User: One glutamate on a target helix has a cluster of this nanobody's CDR2 side chains around it. The target is a DUF559 domain-containing protein from an unclassified Pseudoclavibacter.

Target: MPPTAHVYTLGDLPVCDVRTTWRMLADVPHYSDADLVAVGDFLVCRAELRADGRQPFAGPRELVEWTGSLSGRSCRRMRQVARLVHDGSQSPMESLTRLLLLEAGLPEPELNADIYDRAGGHLARADLLYRVQRVIPEFDGDQHRTSRAQHARDRERLKALRNEGYEVVQADLRTLTDARAGQEFVAEVERALVQRGMRR

Starting nanobody: QVQLVESGGGLVQAGGSLRLSCAASGSDSNLTLMGWYRQAPGKQREVVATSRRFRAPEYADSVKGRFTISRDNDKNTVDLQMNNLKPEDTADYYCRAEYRRFGEPPLDYWGQGTQVTVSS

Predicted starting complex, target first:
């Protein structure tokens, strides 16, 4: 750990720069590979997708190269994690949903993909998209949707997607934290993809 | 066809440590779960620890804090570090792998087992 470059203290704990901090999380036993990928996705998130509009801390290729130069504990783990990092994820929940699909052997979806209708009008931006099959796996964490206007807009959005032949398969926090719920979500996405002609 | 070969079993005194290893041959990058199960004489086979790549490892309550599972996805191996062993850990230990390909039901593969005996 470089002792002077980007170290600061949180309580009595020294805190390193963001890449070194990311690497050190691999030594903490309870963080999964998915947690590490989600942190990596945050570090590389493209400026146009970031809430603050700032440039990413690193590029995905840069993280692959940087982890390739590492030695010591957990370096193999970090090299594998870096290869899964993607600059198109806007939140940890999108990252975790994507990885749940990949864990099940499903192909990589498009991330933050714009969908247009037949007239060329913008229909939606999907967090995750299987474009050919028109399947949209979507994390919906808004269990706090409280206004009638929000419900109406969501119904209109879903109706518009269905009218253009899209199928939305929703995940929620239970999907990401409960193994059975996760398996059910993946099975539903897989069924939709197969019914719409995806071949292995 | 996936084949699983366990190693590392043996006799150890209570309080000791042992490391089991399982290697999958005929490898495919689609091994979604690797894990360890055990069966003591006269008892049903029980889960000890499992590793799915994108979730935290899971452990039986009886081994939490003493056993650590680790997985190498490049080599398709899974190891079980067993510390502070107790006589009740005596069992045949089996490696399990789950193979999954899109559009097909998951398939389970089991190893032949390796004996662990913990003397008091």
């Amino acid at each position: 750990m470089p002792p002077t470059a980007h170290v600061y203290t949180l309580g009595d704990l020294p805190v390193c720069d963001v890449r070194t901090t990311w690497r050190m999380l691999a030594d903490v036993p309870h963080y999964s590979d998915a947690d590490l990928v989600a942190v990596g996705d945050f570090l590389v998130c493209r400026a146009e997708l970031r809430a603050d509009g700032r440039q990413p801390f690193a590029g995905p290729r840069e993280l692959v190269e940087w982890t390739g130069s590492l030695s010591g504990r957990s370096c193999r783990r970090m090299r594998q994690v870096a290869r899964l990092v993607h600059d198109g994820s806007q939140s940890p929940m999108e990252s975790l949903t994507r990885l749940l699909l990949l864990e099940a052997g499903l192909p990589e979806p498009e991330l933050n993909a714009d969908i247009y209708d037949r007239a060329g009008g913008h229909l939606a931006r999907a967090d995750l998209l299987y474009r050919v099959q028109r399947v949209i796996p979507e994390f919906d964490g808004d269990q706090h949707r409280t206004s009638r206007a929000q419900h109406a807009r969501d119904r209109e959005r879903l109706k518009a997607l269905r009218n253009e032949g899209y199928e939305v398969v929703q995940a929620d926090l239970r999907t990401l934290t409960d193994a059975r719920a996760g398996q059910e979500f993946v099975a539903e996405v897989e069924r939709a993809l197969v019914q719409r002609g995806m071949r292995r | 066809q996936v084949q699983l070969v366990e190693s590392g079993g043996g006799l150890v005194q209570a309080g000791g440590s042992l490391r089991l290893s399982c290697a999958a041959s005929g490898s495919d990058s689609n091994l979604t779960l690797m894990g360890w199960y055990r069966q003591a004489p006269g008892k049903q086979r029980e889960v000890v620890a499992t590793s799915r790549r994108f979730r935290a490892p899971e452990y039986a309550d009886s081994v939490k804090g003493r056993f650590t599972i680790s997985r190498d996805n490049d080599k398709n191996t899974v190891d079980l570090q067993m510390n502070n062993l107790k006589p009740e850990d005596t069992a045949d230990y089996y490696c399990r792998a789950e193979y999954r390909r899109f559009g097909e039901p998951p398939l389970d593969y089991w190893g032949q087992g390796t004996q662990v005996t913990v003397s008091s």

How do they meet?

Reply: Nothing here is measured in a lab; every structure and outcome is a computer prediction. Numbering is sequential along each chain, without an antibody scheme. That glutamate is the target's Glu103. Binder CDR2 meets it and nearby leucines, CDR3 reaches a patch around target Leu193, and framework aspartates pair with target Arg76. Each mutant alters the incumbent, the best binder so far.

User: In CDR2, Arg53 and Arg55 form salt bridges with target Asp33 and Glu103. CDR3's Arg100 bonds to target Ala104 and Glu190. Do p.Arg53Ile, p.Arg55Lys and p.Arg100Ile improve binding, or are they a liability?

Reply: They are a predicted liability, with no reliable placement on the target. Removing positive charges beside acidic residues may contribute.

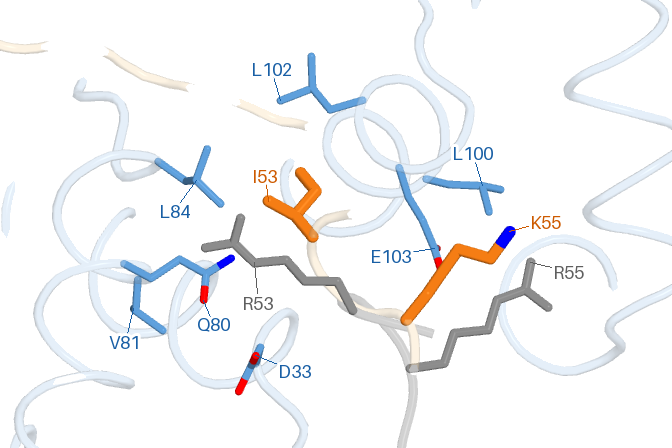
Substitutions p.Arg53Ile and p.Arg55Lys near target Asp33 and Glu103, with old side chains gray, new ones orange and target residues blue. Dashes in these pictures mark polar contacts in a single prediction; the text counts only contacts that most of the models share.

User: Binder Phe54 nestles among target Leu84, Leu99 and Leu102, Phe102 among Leu106, Leu193 and Val194, and Glu104 pairs with target Arg200. Do p.Phe54His, p.Phe102Asn and p.Glu104Lys leave binding unchanged?

Reply: No, predicted binding goes down and the pose is uncertain. Polar replacements probably suit these greasy pockets poorly.

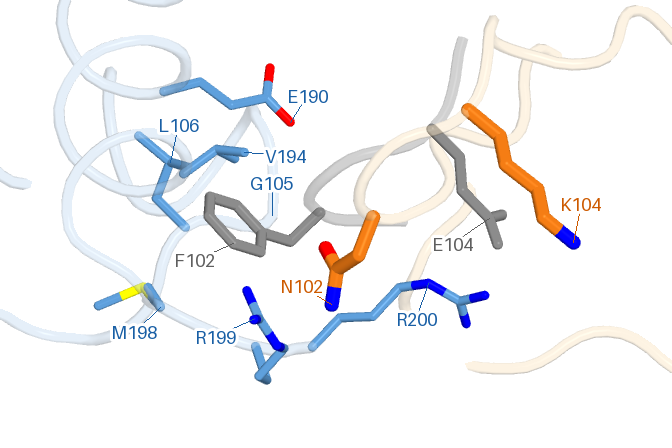
Substitutions p.Phe102Asn and p.Glu104Lys on the earlier pose, near target Leu106 and Arg200.

User: Binder Arg100 and Phe102 both contact target Glu190. Does the mutant with p.Arg100Thr and p.Phe102Asn represent an improvement?

Reply: No, a predicted regression, without a dependable pose. Losing either the charge or the ring could explain it.

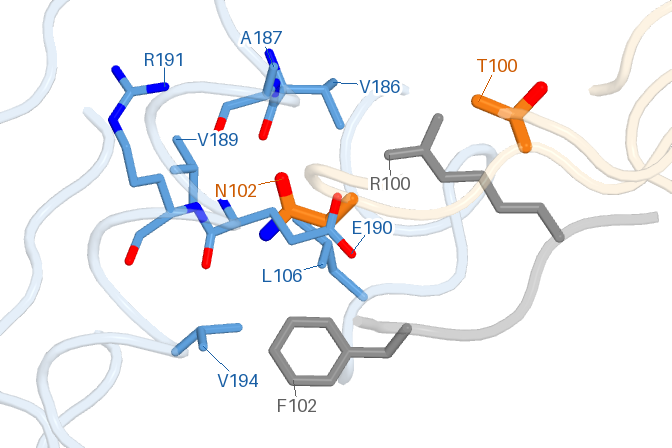
Substitutions p.Arg100Thr and p.Phe102Asn on the earlier pose, near target Glu190 and Val194.

User: CDR1's Thr32 grazes target Glu103, Phe54 sits among the leucines, and binder Gly103 hydrogen-bonds to target Glu190 through its backbone. Will the target be bound less tightly after p.Thr32Lys, p.Phe54Ile and p.Gly103Pro?

Reply: Yes, less tightly in the prediction, and no clear pose emerges. Proline lacks a backbone NH and restricts the loop, one possible cause.

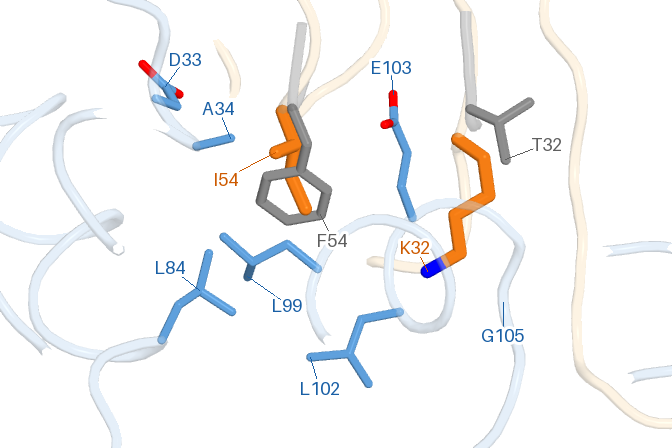
Substitutions p.Thr32Lys and p.Phe54Ile near target Leu99 and Glu103.

User: Binder Arg53 pairs with target Asp33, while Arg101 brushes target Glu190 and Arg200. Do p.Arg53Trp and p.Arg101Val help or hurt?

Reply: They are predicted to hurt. The placement is unreliable, though tryptophan's bulk or valine's effect on the loop might matter.

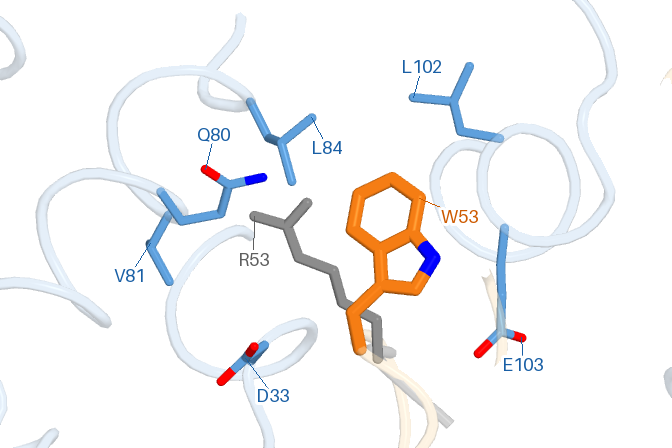
Substitution p.Arg53Trp near target Asp33 and Leu84.

User: Binder Thr32 and Arg101 only skim the target. Do p.Thr32Ile and p.Arg101Tyr leave binding unchanged?

Reply: No, modelled binding drops and the pose is unresolved. Such faint original contacts do not explain the loss.

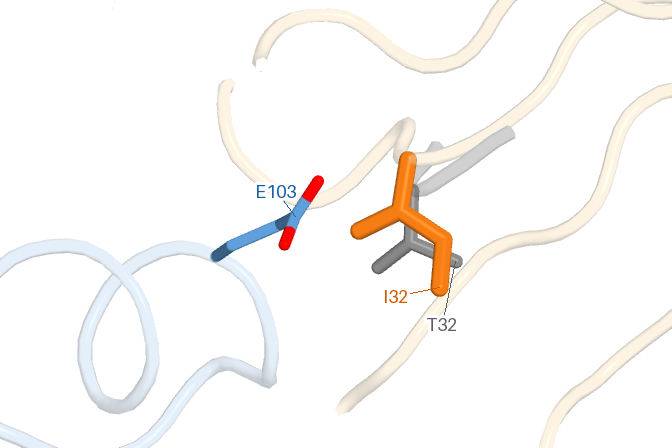
Substitution p.Thr32Ile beside target Glu103.

User: Binder Arg53 and Glu104 pair with target Asp33 and Arg200, and Phe102 occupies the Leu193 pocket. Are p.Arg53Tyr, p.Phe102Leu and p.Glu104Ser an improvement?

Reply: No, a computed regression, with no trustworthy pose. Leucine may underfill the pocket, but the charged partners are removed too.

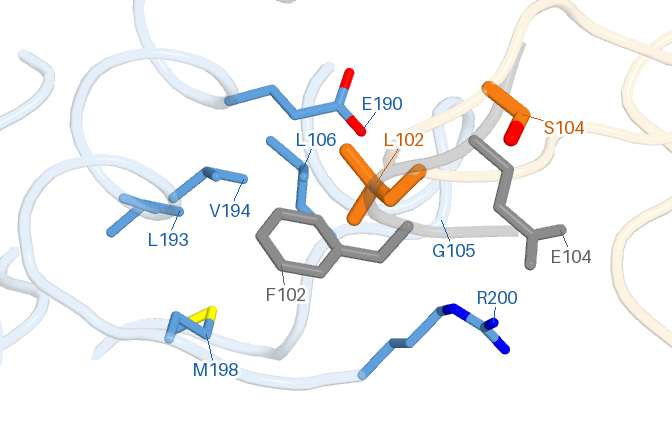
Substitutions p.Phe102Leu and p.Glu104Ser on the earlier pose, near target Leu193 and Arg200.

User: Binder Arg52 rests against target Glu103, and Arg101 lies at the interface's edge. Will binding be looser after p.Arg52Asn and p.Arg101Thr?

Reply: Yes, it is expected to loosen, and the placement is doubtful. Short, neutral asparagine may complement the glutamate less well.

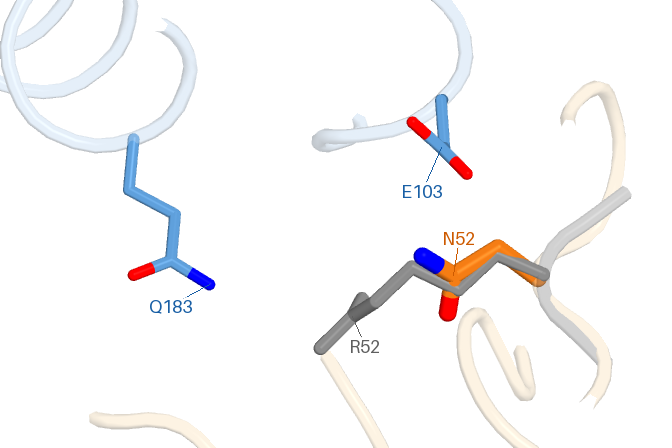
Substitution p.Arg52Asn on the earlier pose, near target Glu103.

User: Binder Phe54 contacts the target's leucines and Arg100 its Glu190. Are p.Phe54Trp and p.Arg100Asn a gain or a liability?

Reply: A predicted liability, with no settled pose. Tryptophan could crowd the pocket, or the missing charge could be responsible.

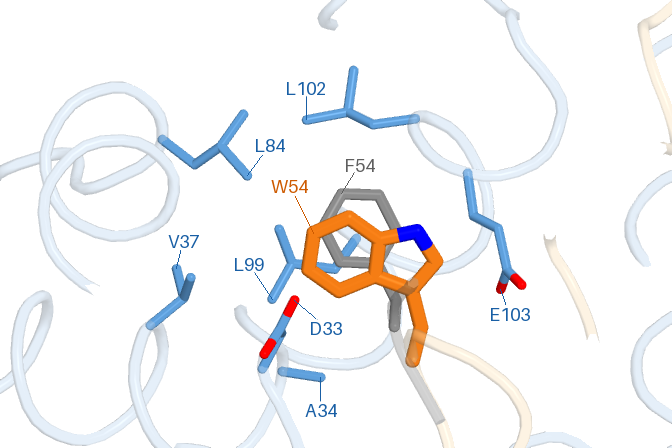
Substitution p.Phe54Trp among target Leu84, Leu99 and Leu102.

User: At those same positions, do p.Phe54Gln and p.Arg100Lys leave binding unchanged?

Reply: No, predicted binding falls, again without a credible pose. Lysine keeps the charge, so suspicion leans toward polar glutamine among leucines. The starting design remains the incumbent.

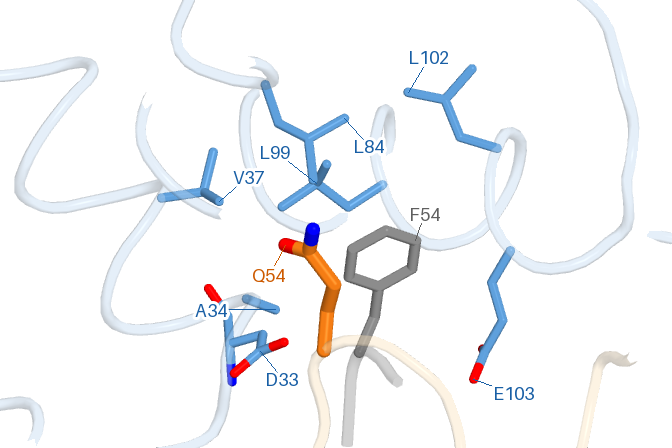
Substitution p.Phe54Gln on the earlier pose, near target Leu84 and Leu99.

User: Binder Arg55 forms a salt bridge with target Glu103, and Phe102 fills the Leu193 pocket. Does the mutant with p.Arg55Phe and p.Phe102Tyr represent an improvement?

Reply: Yes, a large predicted improvement, and it becomes the incumbent. The pose shifts. Phe55 lies against target Ala34, Leu99, Leu100 and Glu103, Arg52 takes over the salt bridge, and the Phe54 backbone hydrogen-bonds to target Asp33 and Ala34. Tyr102 leaves the pocket for target Pro107 and Met198, with a backbone bond to Gly105, while binder Gly103 and Glu104 lose their bonds to Glu190 and Arg200. Covering more hydrophobic surface with CDR2 plausibly drives the gain, though neither substitution is tested alone.

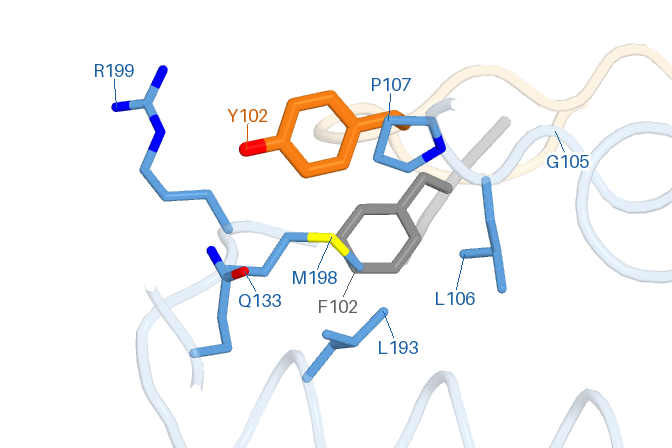
Substitution p.Phe102Tyr near target Gly105, Pro107 and Met198.

User: Binder Arg53 now makes a backbone hydrogen bond to target Glu103, Phe54 sits among the leucines, and Tyr102 touches target Pro107. Will the target be bound less tightly after p.Arg53Leu, p.Phe54Tyr and p.Tyr102Phe?

Reply: No, more tightly by prediction, and all three are carried forward. Leu53 keeps the backbone bond and also leans on Glu103, while Tyr54 holds much the same contacts as before. Phe102 returns to the pocket of target Leu106, Leu193, Val194 and Met198, and Gly103 regains its bond to target Glu190. That pocket probably prefers a ring without a hydroxyl.

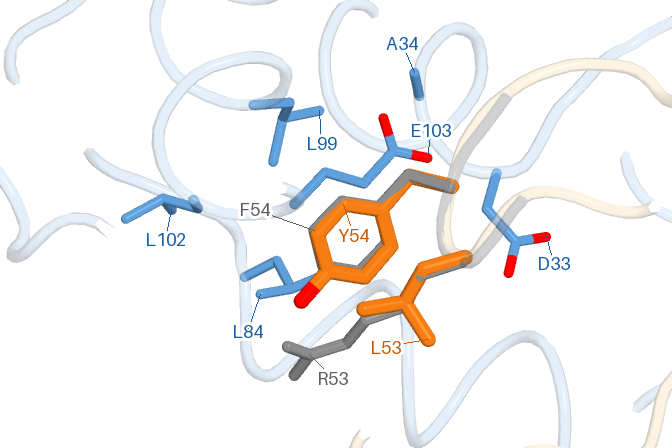
Substitutions p.Arg53Leu and p.Phe54Tyr near target Leu84, Leu99 and Glu103.

User: Binder Phe55 covers target Leu99 and Leu100, and Phe102 is in its pocket. Do p.Phe55Met and p.Phe102Tyr improve binding, or are they a liability?

Reply: They are a large predicted liability. The pose moves, with Met55 reaching toward target Gln183 and Val186 and Tyr102 again beside Pro107. Arg52 loses its salt bridge and Tyr54 its backbone bond to target Asp33, although CDR1 gains contacts with target Arg76 and Gln80. Since Tyr102 appears in an earlier winner, losing the Phe55 ring seems the likelier cause.

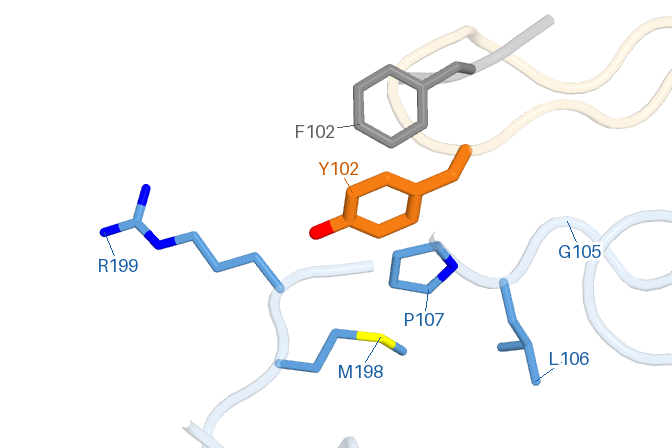
Substitution p.Phe102Tyr near target Leu106 and Pro107, with the old binder laid onto the new pose.

User: Binder Tyr54 and Phe102 occupy the two pockets, and Gly103 bonds to target Glu190. Do p.Tyr54Asn, p.Phe102Met and p.Gly103Asp leave binding unchanged?

Reply: No, computed binding drops sharply and no pose is convincing. Both rings are gone, and the aspartate may repel Glu190.

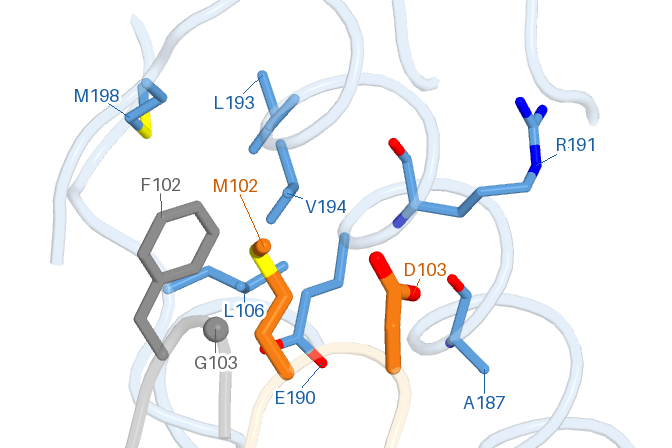
Substitutions p.Phe102Met and p.Gly103Asp on the earlier pose, near target Glu190 and Leu193.

User: Binder Arg52 pairs with target Glu103, and Tyr54 contacts the leucines. Are p.Arg52Gly and p.Tyr54Phe an improvement?

Reply: No, a large predicted regression. Gly52 hardly reaches Glu103, whereas Phe54 keeps the tyrosine's contacts and Phe55 adds target Leu96. Phenylalanine at 54 also works in an earlier incumbent, which points to the loss of arginine's charge and packing.

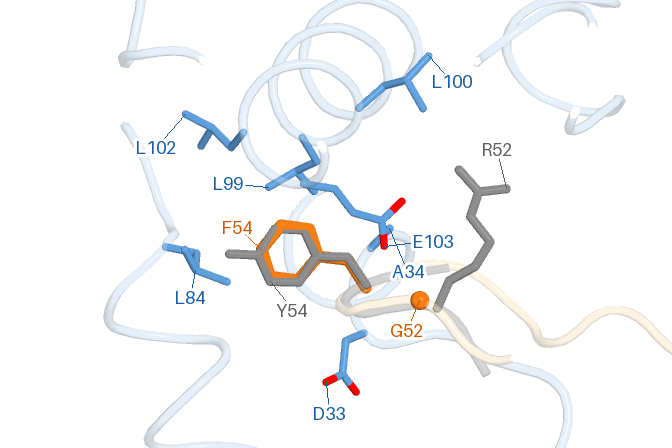
Substitutions p.Arg52Gly and p.Tyr54Phe near target Leu99 and Glu103.

User: Binder Phe55 touches target Ala34 and the leucines, Glu58 grazes target Ala179, and Arg100 pairs with target Glu190. Will binding be looser after p.Phe55Met, p.Glu58Asp and p.Arg100Ser?

Reply: Yes, looser in the model. Met55 contacts target Leu96, Leu99, Leu100 and Glu103 but misses Ala34. Asp58 stays peripheral, and Ser100 has no lasting contact. The lost ring and salt bridge may both count.

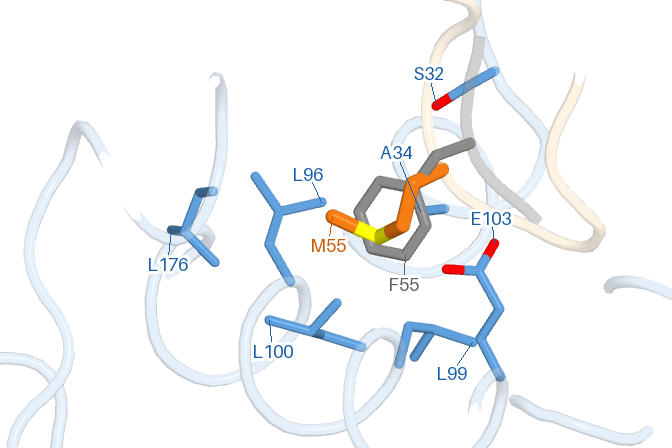
Substitution p.Phe55Met near target Leu96, Leu99 and Leu100.

User: In CDR1, Leu31 has no stable contact and Thr32 just brushes target Glu103. Do p.Leu31Phe and p.Thr32Ser help or hurt?

Reply: They are predicted to help, making this mutant the incumbent. Phe31 still has no stable contact and Ser32 only brushes Glu103, so the contacts do not explain the gain. An effect on loop shape is possible.

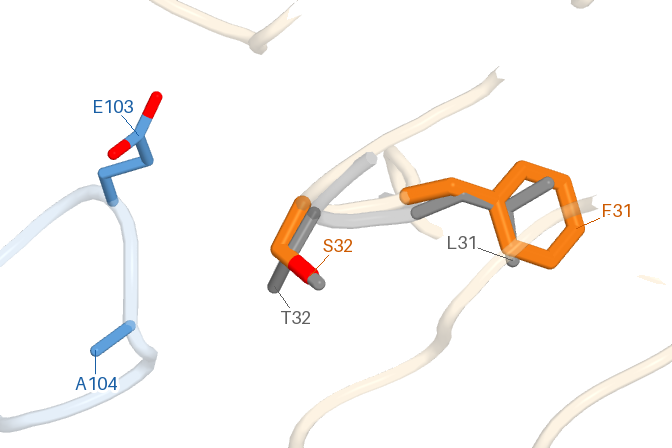
Substitutions p.Leu31Phe and p.Thr32Ser with target Glu103 and Ala104.

User: CDR1's Ser29 makes no consistent contact, and Glu104 forms a salt bridge with target Arg200. Do p.Ser29Phe and p.Glu104Arg leave binding unchanged?

Reply: Yes, essentially unchanged by prediction, so the incumbent stays. Phe29 gains no steady partner. Arg104 loses the salt bridge but still lies against Arg200, which gains a hydrogen bond from the Gly103 backbone. That charge pair seems dispensable.

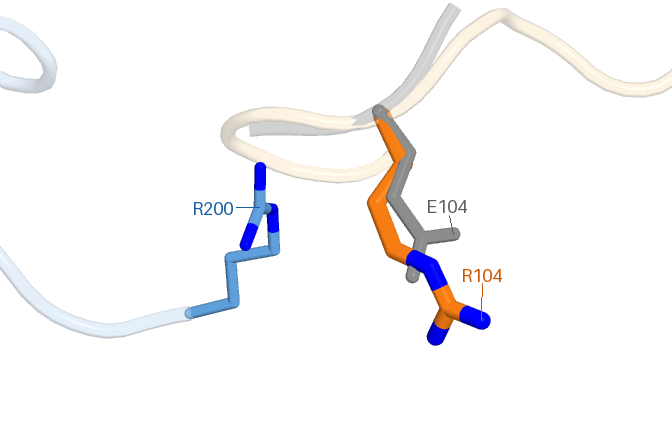
Substitution p.Glu104Arg beside target Arg200.

User: Which design is best overall?

Reply: The one carrying p.Leu31Phe, p.Thr32Ser, p.Arg53Leu, p.Phe54Tyr and p.Arg55Phe. It is predicted to bind far better than the start, with a confidently modelled interface.

Final nanobody: QVQLVESGGGLVQAGGSLRLSCAASGSDSNFSLMGWYRQAPGKQREVVATSRLYFAPEYADSVKGRFTISRDNDKNTVDLQMNNLKPEDTADYYCRAEYRRFGEPPLDYWGQGTQVTVSS

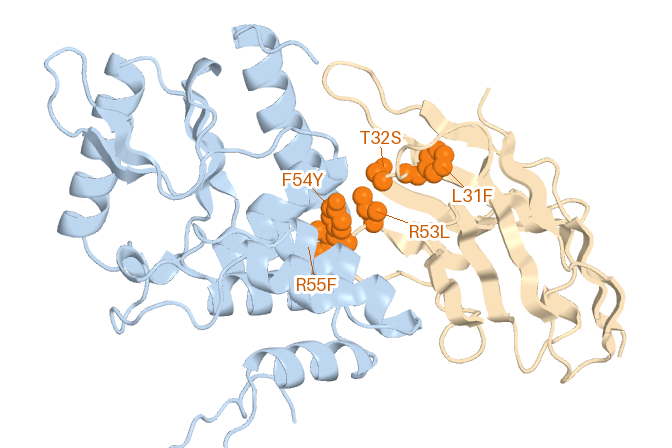
The final complex, with the target pale blue, the binder pale orange and side chains that differ from the start as orange spheres.

User: What does this target want from a binder?

Reply: The predictions favor aromatic rings on two hydrophobic patches. In CDR2, that means tyrosine or phenylalanine at 54 against target Leu84, Leu99 and Leu102, and phenylalanine at 55 over Leu99 and Leu100. Arginine at 52 balances target Glu103, while 53 accepts leucine.

In CDR3, they favor phenylalanine at 102 in the pocket around target Leu193, followed by glycine, whose backbone bonds to target Glu190. Tyrosine at 102 is tolerated but sits outside that pocket. Arg100 is worth keeping, and the charge at 104 appears flexible. Framework Asp72 and Asp74 pair with target Arg76, though neither is varied, and CDR1's Phe31 with Ser32 is favored for unclear reasons.

The predictions disfavor mutants that shorten Arg52, put methionine at 55, replace Gly103, or put small polar residues at 54 or 102. Every substitution comes with others, so these single-position preferences remain inferences.